The target is a bacterial nucleoside deaminase.

Target sequence: MKLSDYEYLTLALEEAEQSLIEGTYPIGAIIVDVDGIVVSKGRNRVFSDCDPTAHAEVDAIRRAGKHLLDVEKKKFSKKKDLTLYTTCDVAGL

Starting minibinder sequence: SKPMPRIPLRIRREEGRLPRLTVDMEDSNGNPERQTVEFSDDREGQRAMLDRAFEILREFAARQ

The two are predicted to dock like this:
């Protein structure tokens, strides 16, 4: 069942809230497939995990794992098959 | 350019500036309207920013 863009963004905001609780920047991200299934959830962990690369989008990609890969062909899945929802317009990263 | 889902709000952070919530909406005539609200760069301001963002998304979802 597919959700609206607002509902997926709400899920990303819930991840951002968890980041705030954990003591880092309140930024969240959700990866969704073409069928509307949430593949992964990520959140900023920069100051909570002390990892300057732990941006919400990176965290979501890491947690998506094999959904981003075509293991048989040893290449990335086509990006048109997944959608990223994020609470951050990351100008300047 | 790449297609992306429409995102009606964004959290922006730039070095040397306060964090801000940008809301992209349409007025009753369908014309673009952008509002920006700044929040303090501390835990209380970040909480207030999230609370406002949740409120805005609930309002947009209720219009569906």
């Amino acid at each position: 069942m597919k959700l609206s863009d607002y509902e997926y963004l709400t899920l990303a905001l819930e991840e951002a809230e968890q980041s705030l609780i954990e003591g880092t920047y309140p930024i969240g991200a959700i990866i969704v497939d073409v069928d509307g299934i949430v593949v992964s959830k990520g959140r900023n962990r920069v100051f909570s995990d002390c990892d300057p690369t732990a941006h919400a989008e990176v965290d979501a990609i890491r947690r998506a794992g094999k959904h981003l890969l075509d293991v048989e062909k040893k290449k990335f899945s086509k990006k048109k098959d997944l959608t990223l929802y994020t609470t951050c317009d990351v100008a300047g990263l | 350019s790449k297609p992306m889902p429409r995102i009606p709000l964004r959290i922006r952070r730039e070095e040397g500036r306060l964090p801000r919530l940008t809301v992209d909406m349409e007025d009753s005539n369908g014309n673009p309207e952008r509002q920006t609200v700044e929040f303090s760069d501390d835990r209380e301001g970040q909480r207030a920013m999230l609370d406002r963002a949740f409120e805005i998304l609930r309002e947009f979802a209720a219009r569906q």

All structures and effects on binding described here are computed, not measured, and reflect how a structure prediction model judges each interface.

## Mutant 1: R47→H

R47→H, in the binder's helix, scores below the starting design, which remains the incumbent. R47 lies against target E17 and L20 and forms a salt bridge with E17. Histidine is shorter and mostly uncharged, so it probably cannot keep that pairing, although the mutant has no reliable placement in which to check.

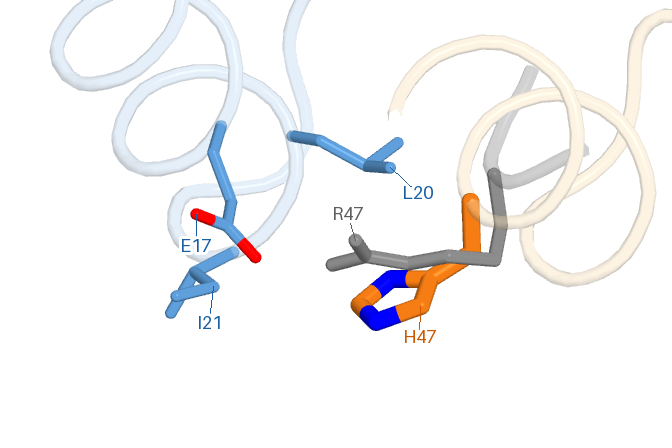
R47→H beside target E17, L20 and I21, with the old side chain gray, the new one orange and target residues blue. In every panel, a dashed line is a polar contact in that particular model; the discussion ignores those that don't recur across predictions.

## Mutant 2: L50→K and A61→W

Together, the helix mutations L50→K and A61→W are predicted to be damaging. Binder L50 sits among target A16, E17, L20 and P26, whereas A61 only grazes target Y6. A charge in that largely nonpolar patch is a plausible cause, but the complex is uncertain and the bulky tryptophan may contribute.

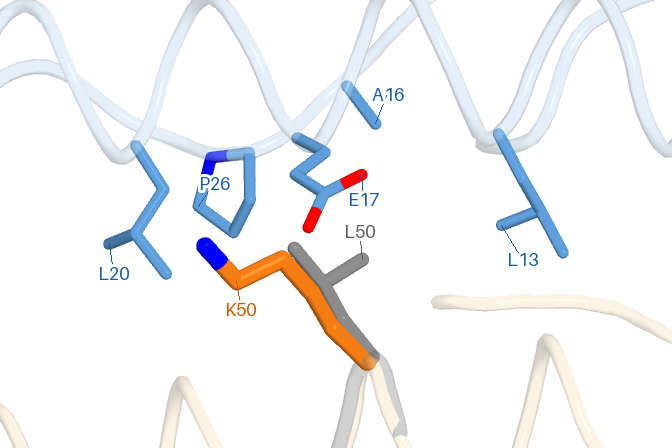
L50→K laid onto the incumbent's pose, with target L13, A16, E17, L20 and P26.

## Mutant 3: L50→R and L57→F

Predicted affinity decreases with L50→R and L57→F. Two helical turns beyond L50, binder L57 rests on target L9, T10 and L13. One leucine gives way to a charge and the other to a larger, rigid ring; either could disturb the fit, and the model settles on no convincing arrangement.

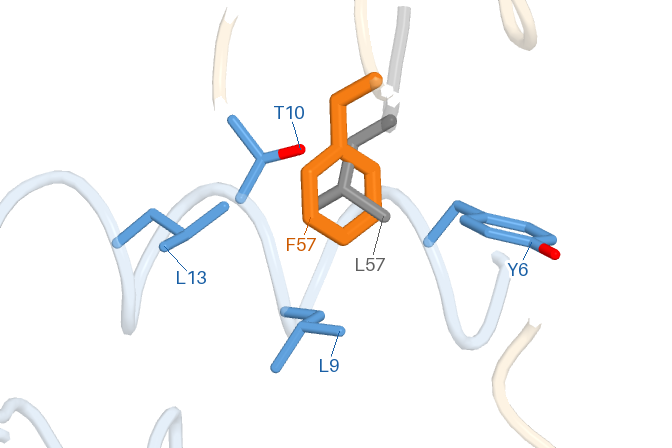
L57→F with target Y6, L9, T10 and L13.

## Mutant 4: A53→G

A53→G is predicted to be tolerated, scoring about level with the incumbent, and is not carried forward. The alanine's methyl group reaches from the binder's helix to target L13, which glycine hardly meets. This small contact appears dispensable.

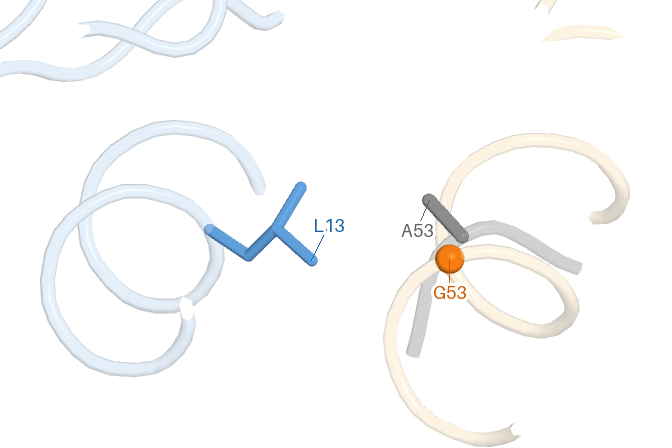
A53→G next to target L13.

## Mutant 5: P5→M and F54→L

The mutant carrying P5→M and F54→L comes out behind in the prediction. Binder P5 occupies a loop with no consistent target contact, while F54 spreads over T10, L13, E14 and E17 on the target's helix. Leucine may cover that surface less well, but the docking is unresolved and the two effects cannot be separated.

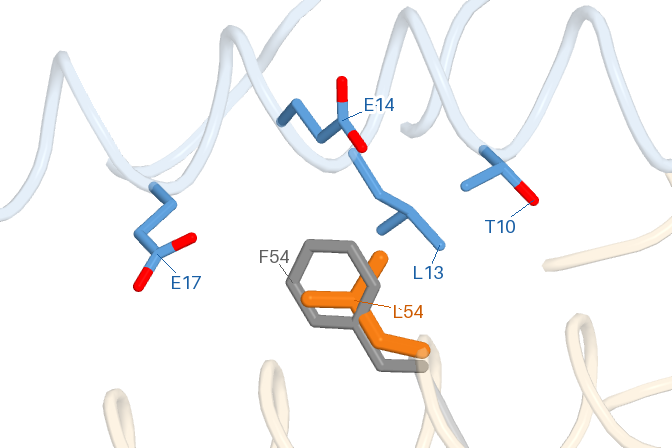
F54→L with target T10, L13, E14 and E17.

## Mutant 6: A53→M and F54→E

With A53→M and F54→E, the binder is predicted to bind more weakly. Both original residues touch target L13. No dependable complex emerges, but glutamate would put negative charge near target E14 and E17, and methionine might crowd the space that alanine fills.

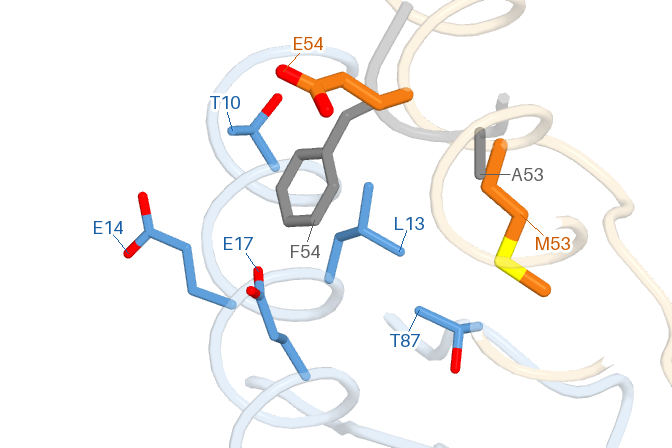
F54→E and A53→M with target T10, L13, E14, E17 and T87.

## Mutant 7: L50→D

L50→D on its own scores below the incumbent. The leucine's packing against target A16, E17, L20 and P26 gives way to an ill-defined complex. Aspartate is short, costly to bury and of like charge to E17. As the lysine and arginine mutants also fall behind, this position likely needs a hydrophobic side chain.

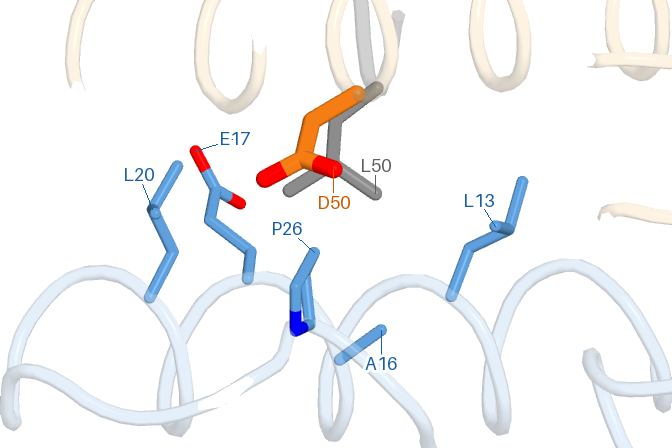
L50→D superimposed on the incumbent's pose, with target L13, A16, E17, L20 and P26.

## Mutant 8: I11→V and M25→G

Predicted affinity increases with I11→V and M25→G, and this mutant becomes the incumbent. In the binder's first strand, I11 packs against target T87 and shares a backbone hydrogen bond with it; valine merely brushes target D89. In the second strand, M25 has no lasting contact, and glycine lightly meets target Y6.

The binder shifts, bringing its L50 onto target L13 while parting I7 from target L9, R13 from target Y25, and R12 from its salt bridge with target D89. The smaller side chains may permit better seating overall, but neither mutation can be credited alone.

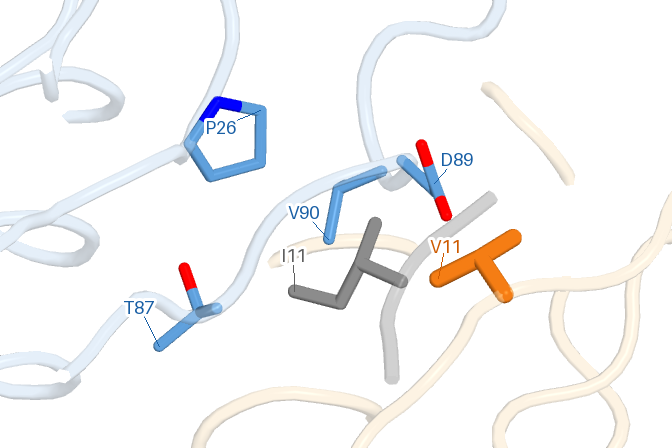
I11→V with target P26, T87, D89 and V90.

## Mutant 9: S28→A

S28→A comes out ahead in the prediction and is kept. Neither serine nor alanine at this loop position steadily engages the target. Elsewhere, binder D24 gains a backbone hydrogen bond to target Y6, so any benefit of removing the hydroxyl is presumably indirect.

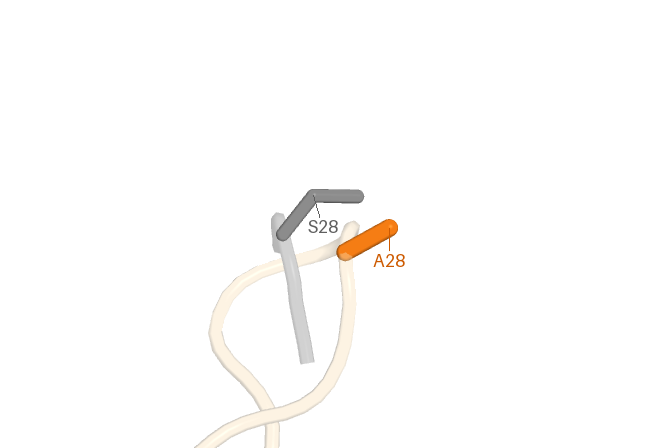
S28→A, with no target residue near enough to draw.

## Mutant 10: P8→H

P8→H is predicted to be damaging. In the incumbent this loop proline has no stable target contact, and histidine only skims target D89. Binder L9 gains a backbone hydrogen bond with D89 and, along with L57, reaches target L13. However, binder D24 loses its bond to target Y6, L50 leaves target L13, and L57 leaves target T10. Proline's rigidity may hold the loop in a more useful shape.

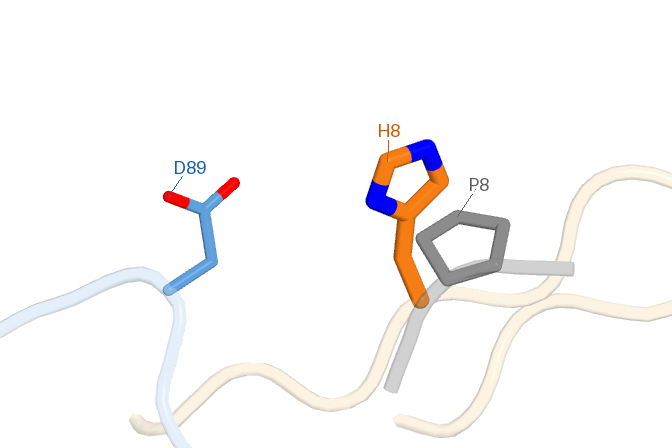
P8→H near target D89.

## Mutant 11: F54→I

The F54→I mutant is predicted to bind more weakly than the incumbent. Isoleucine retains target T10 and L13 but not E14 and E17, suggesting that hydrophobicity cannot replace the ring's reach. The binder also moves: new contacts, including its I7 with target T86, accompany losses such as Q46 with target P26 and L50 with target L13.

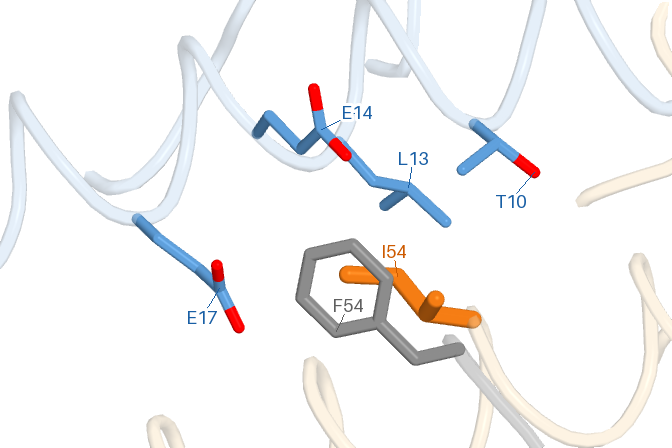
F54→I with target T10, L13, E14 and E17.

## Mutant 12: T36→S

T36→S scores far above the incumbent and replaces it. Position 36 lies in the binder's third strand and makes no persistent target contact before or after losing its methyl group. Binder I7 gains packing with target T86, and binder V23 with target Y6. A subtle adjustment of the strands is possible, but the contacts do not explain so large a gain.

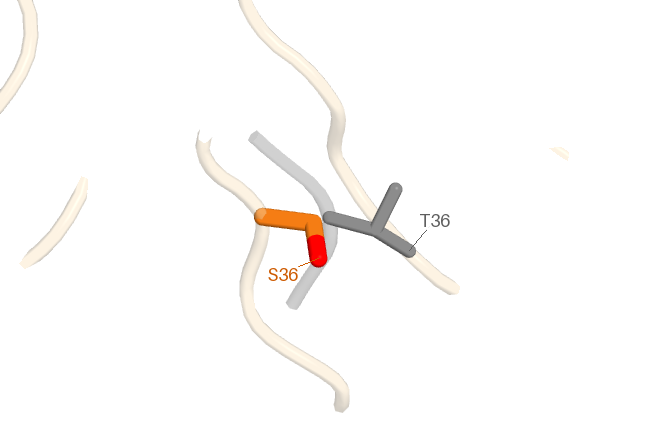
T36→S, with no target residue within drawing range.

## Mutant 13: Q46→N and L57→Y

Predicted affinity decreases sharply with Q46→N and L57→Y. Toward one end of the binder's helix, Q46 contacts target L20 and P26; toward the other, L57 now meets target Y6, L9 and T10. Asparagine may fall short, or tyrosine may be too bulky, which would also fit the earlier phenylalanine mutant. Without a trustworthy complex, both remain inferences.

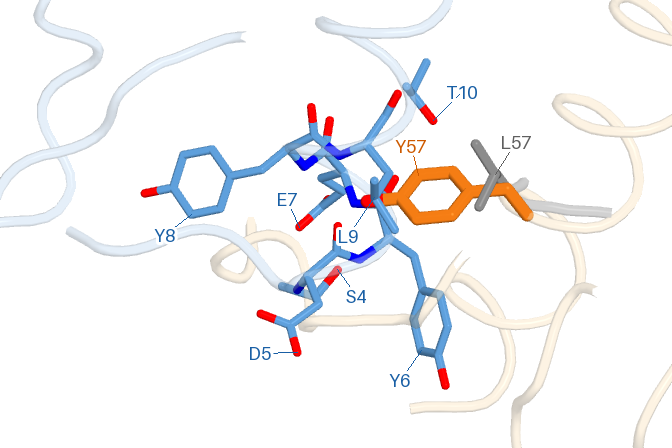
L57→Y laid onto the incumbent's pose, with target S4, D5, Y6, E7, Y8, L9 and T10.

## Mutant 14: V11→N

V11→N is predicted to be severely damaging. Valine only grazes target T87, C88 and D89, and asparagine holds no steady contact. The binder repositions so that its P19 meets target C88 and V90 and its L21 meets T87, while I7 leaves target Y85 and P8 leaves target D5 and Y6. Valine and the original isoleucine are both nonpolar and favor strands, so asparagine may undermine the local structure.

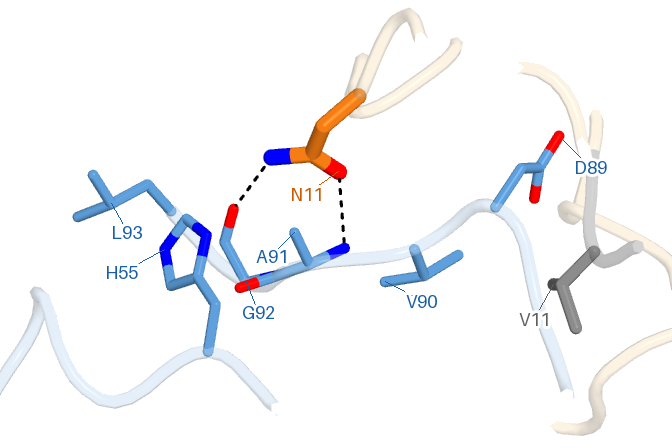
V11→N, with the old binder laid onto the new pose, near target H55, D89, V90, A91, G92 and L93.

## Mutant 15: P8→V

P8→V comes out far behind in the prediction. In this incumbent the proline nestles against target D5, Y6 and L9, and valine keeps none of those contacts. As the pose changes, binder I7 moves from target Y85 and T86 to Y6 and L9, and binder V23 loses Y6. As with histidine, the likely cost is the loop geometry that proline imposes.

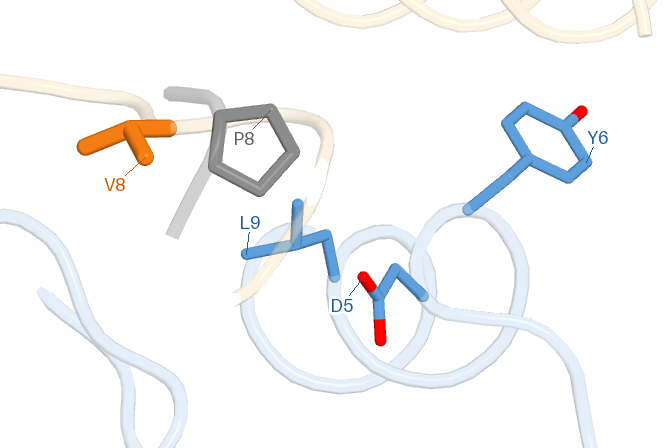
P8→V with target D5, Y6 and L9.

## Mutant 16: G25→D and A61→L

Combining G25→D with A61→L gives a mutant that scores far below the incumbent. Leucine makes firmer contact with target Y6 and E7 than alanine does, while aspartate loses glycine's faint contact with Y6. Binder V11 gains a backbone hydrogen bond with target T87, but binder I7, P8 and L9 lose target T86, D5 and T87, respectively. Added charge or bulk near Y6 may displace this segment, though the responsible mutation is unknown.

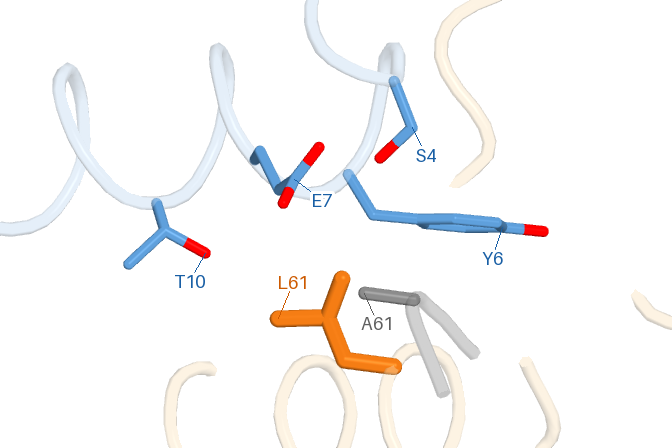
A61→L with target S4, Y6, E7 and T10.

## Mutant 17: F54→R

With F54→R, predicted affinity decreases. Although arginine could in principle pair with target E14 or E17, it makes only glancing contact with L13 and E17, in place of the ring's broad packing. Binder R47 also stops packing against E17, and binder D51 comes close to that like charge. Aromatic coverage seems to matter more here than a complementary charge.

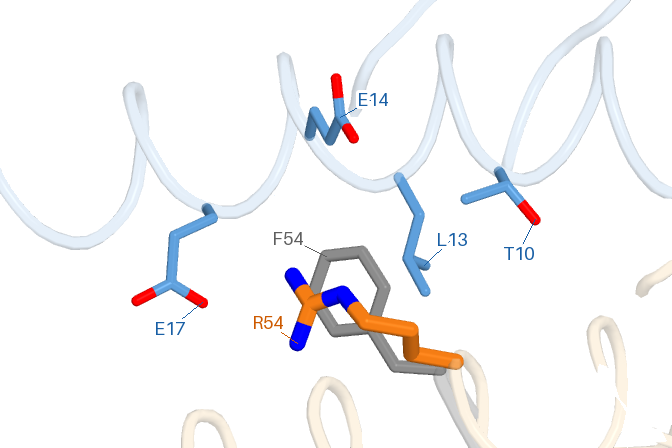
F54→R with target T10, L13, E14 and E17.

## Mutant 18: L57→M

L57→M leaves predicted affinity essentially unchanged, and the incumbent stays. Methionine keeps target Y6 and L9 and exchanges T10 for L13, while binder L50 loses target L13 and P26. A flexible nonpolar chain of similar size appears to be an adequate substitute for leucine.

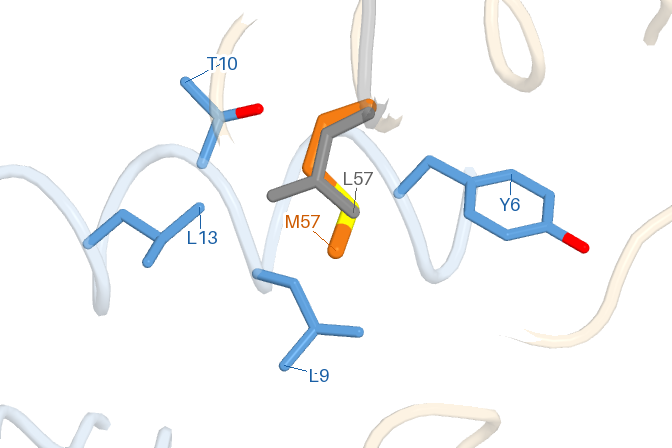
L57→M with target Y6, L9, T10 and L13.

## The final design and what the target favors

The best design carries I11→V, M25→G, S28→A and T36→S. It scores far above the start, and its interface is predicted with confidence.

Final sequence: SKPMPRIPLRVRREEGRLPRLTVDGEDANGNPERQSVEFSDDREGQRAMLDRAFEILREFAARQ

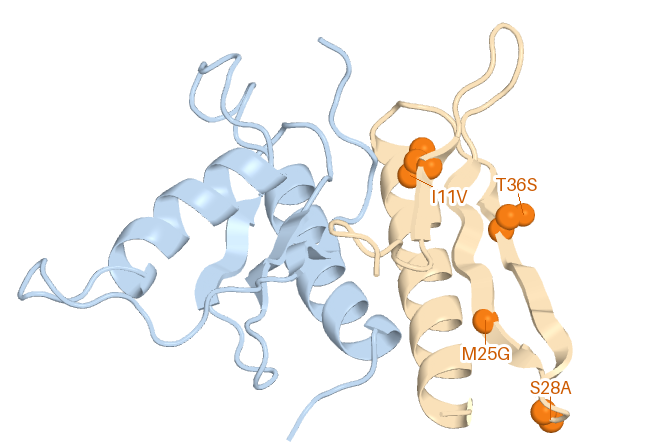
The final complex, with the target pale blue, the binder pale orange and side chains that differ from the start as orange spheres.

The predictions favor a binder helix that lays a hydrophobic face along the target's helix from Y6 to L20. At its center are leucine at binder position 50, phenylalanine at 54, and leucine or methionine at 57, with alanine or glycine accepted at 53. At one end, binder R47 pairs with target E17, Q46 covers target L20 and P26, and R43 hydrogen-bonds to the L20 backbone. At the other, binder P8, V23, D24, F60 and Q64 gather around target Y6, while binder I7 and L9 reach the target's Y85 to T87 stretch.

Outside the helix, the predictions favor proline at binder position 8, valine at 11 together with glycine at 25, alanine at 28 and serine at 36. Every retained mutation shrinks a side chain and leaves it with little or no target contact, suggesting gains through the binder's shape and seating. The predictions argue against charge at 50 or 54, removing the ring at 54, replacing R47 or P8, and a polar residue at 11. Aromatic residues at 57, aspartate at 25 and bulk at 61 are also suspect, although that evidence comes only from double mutants.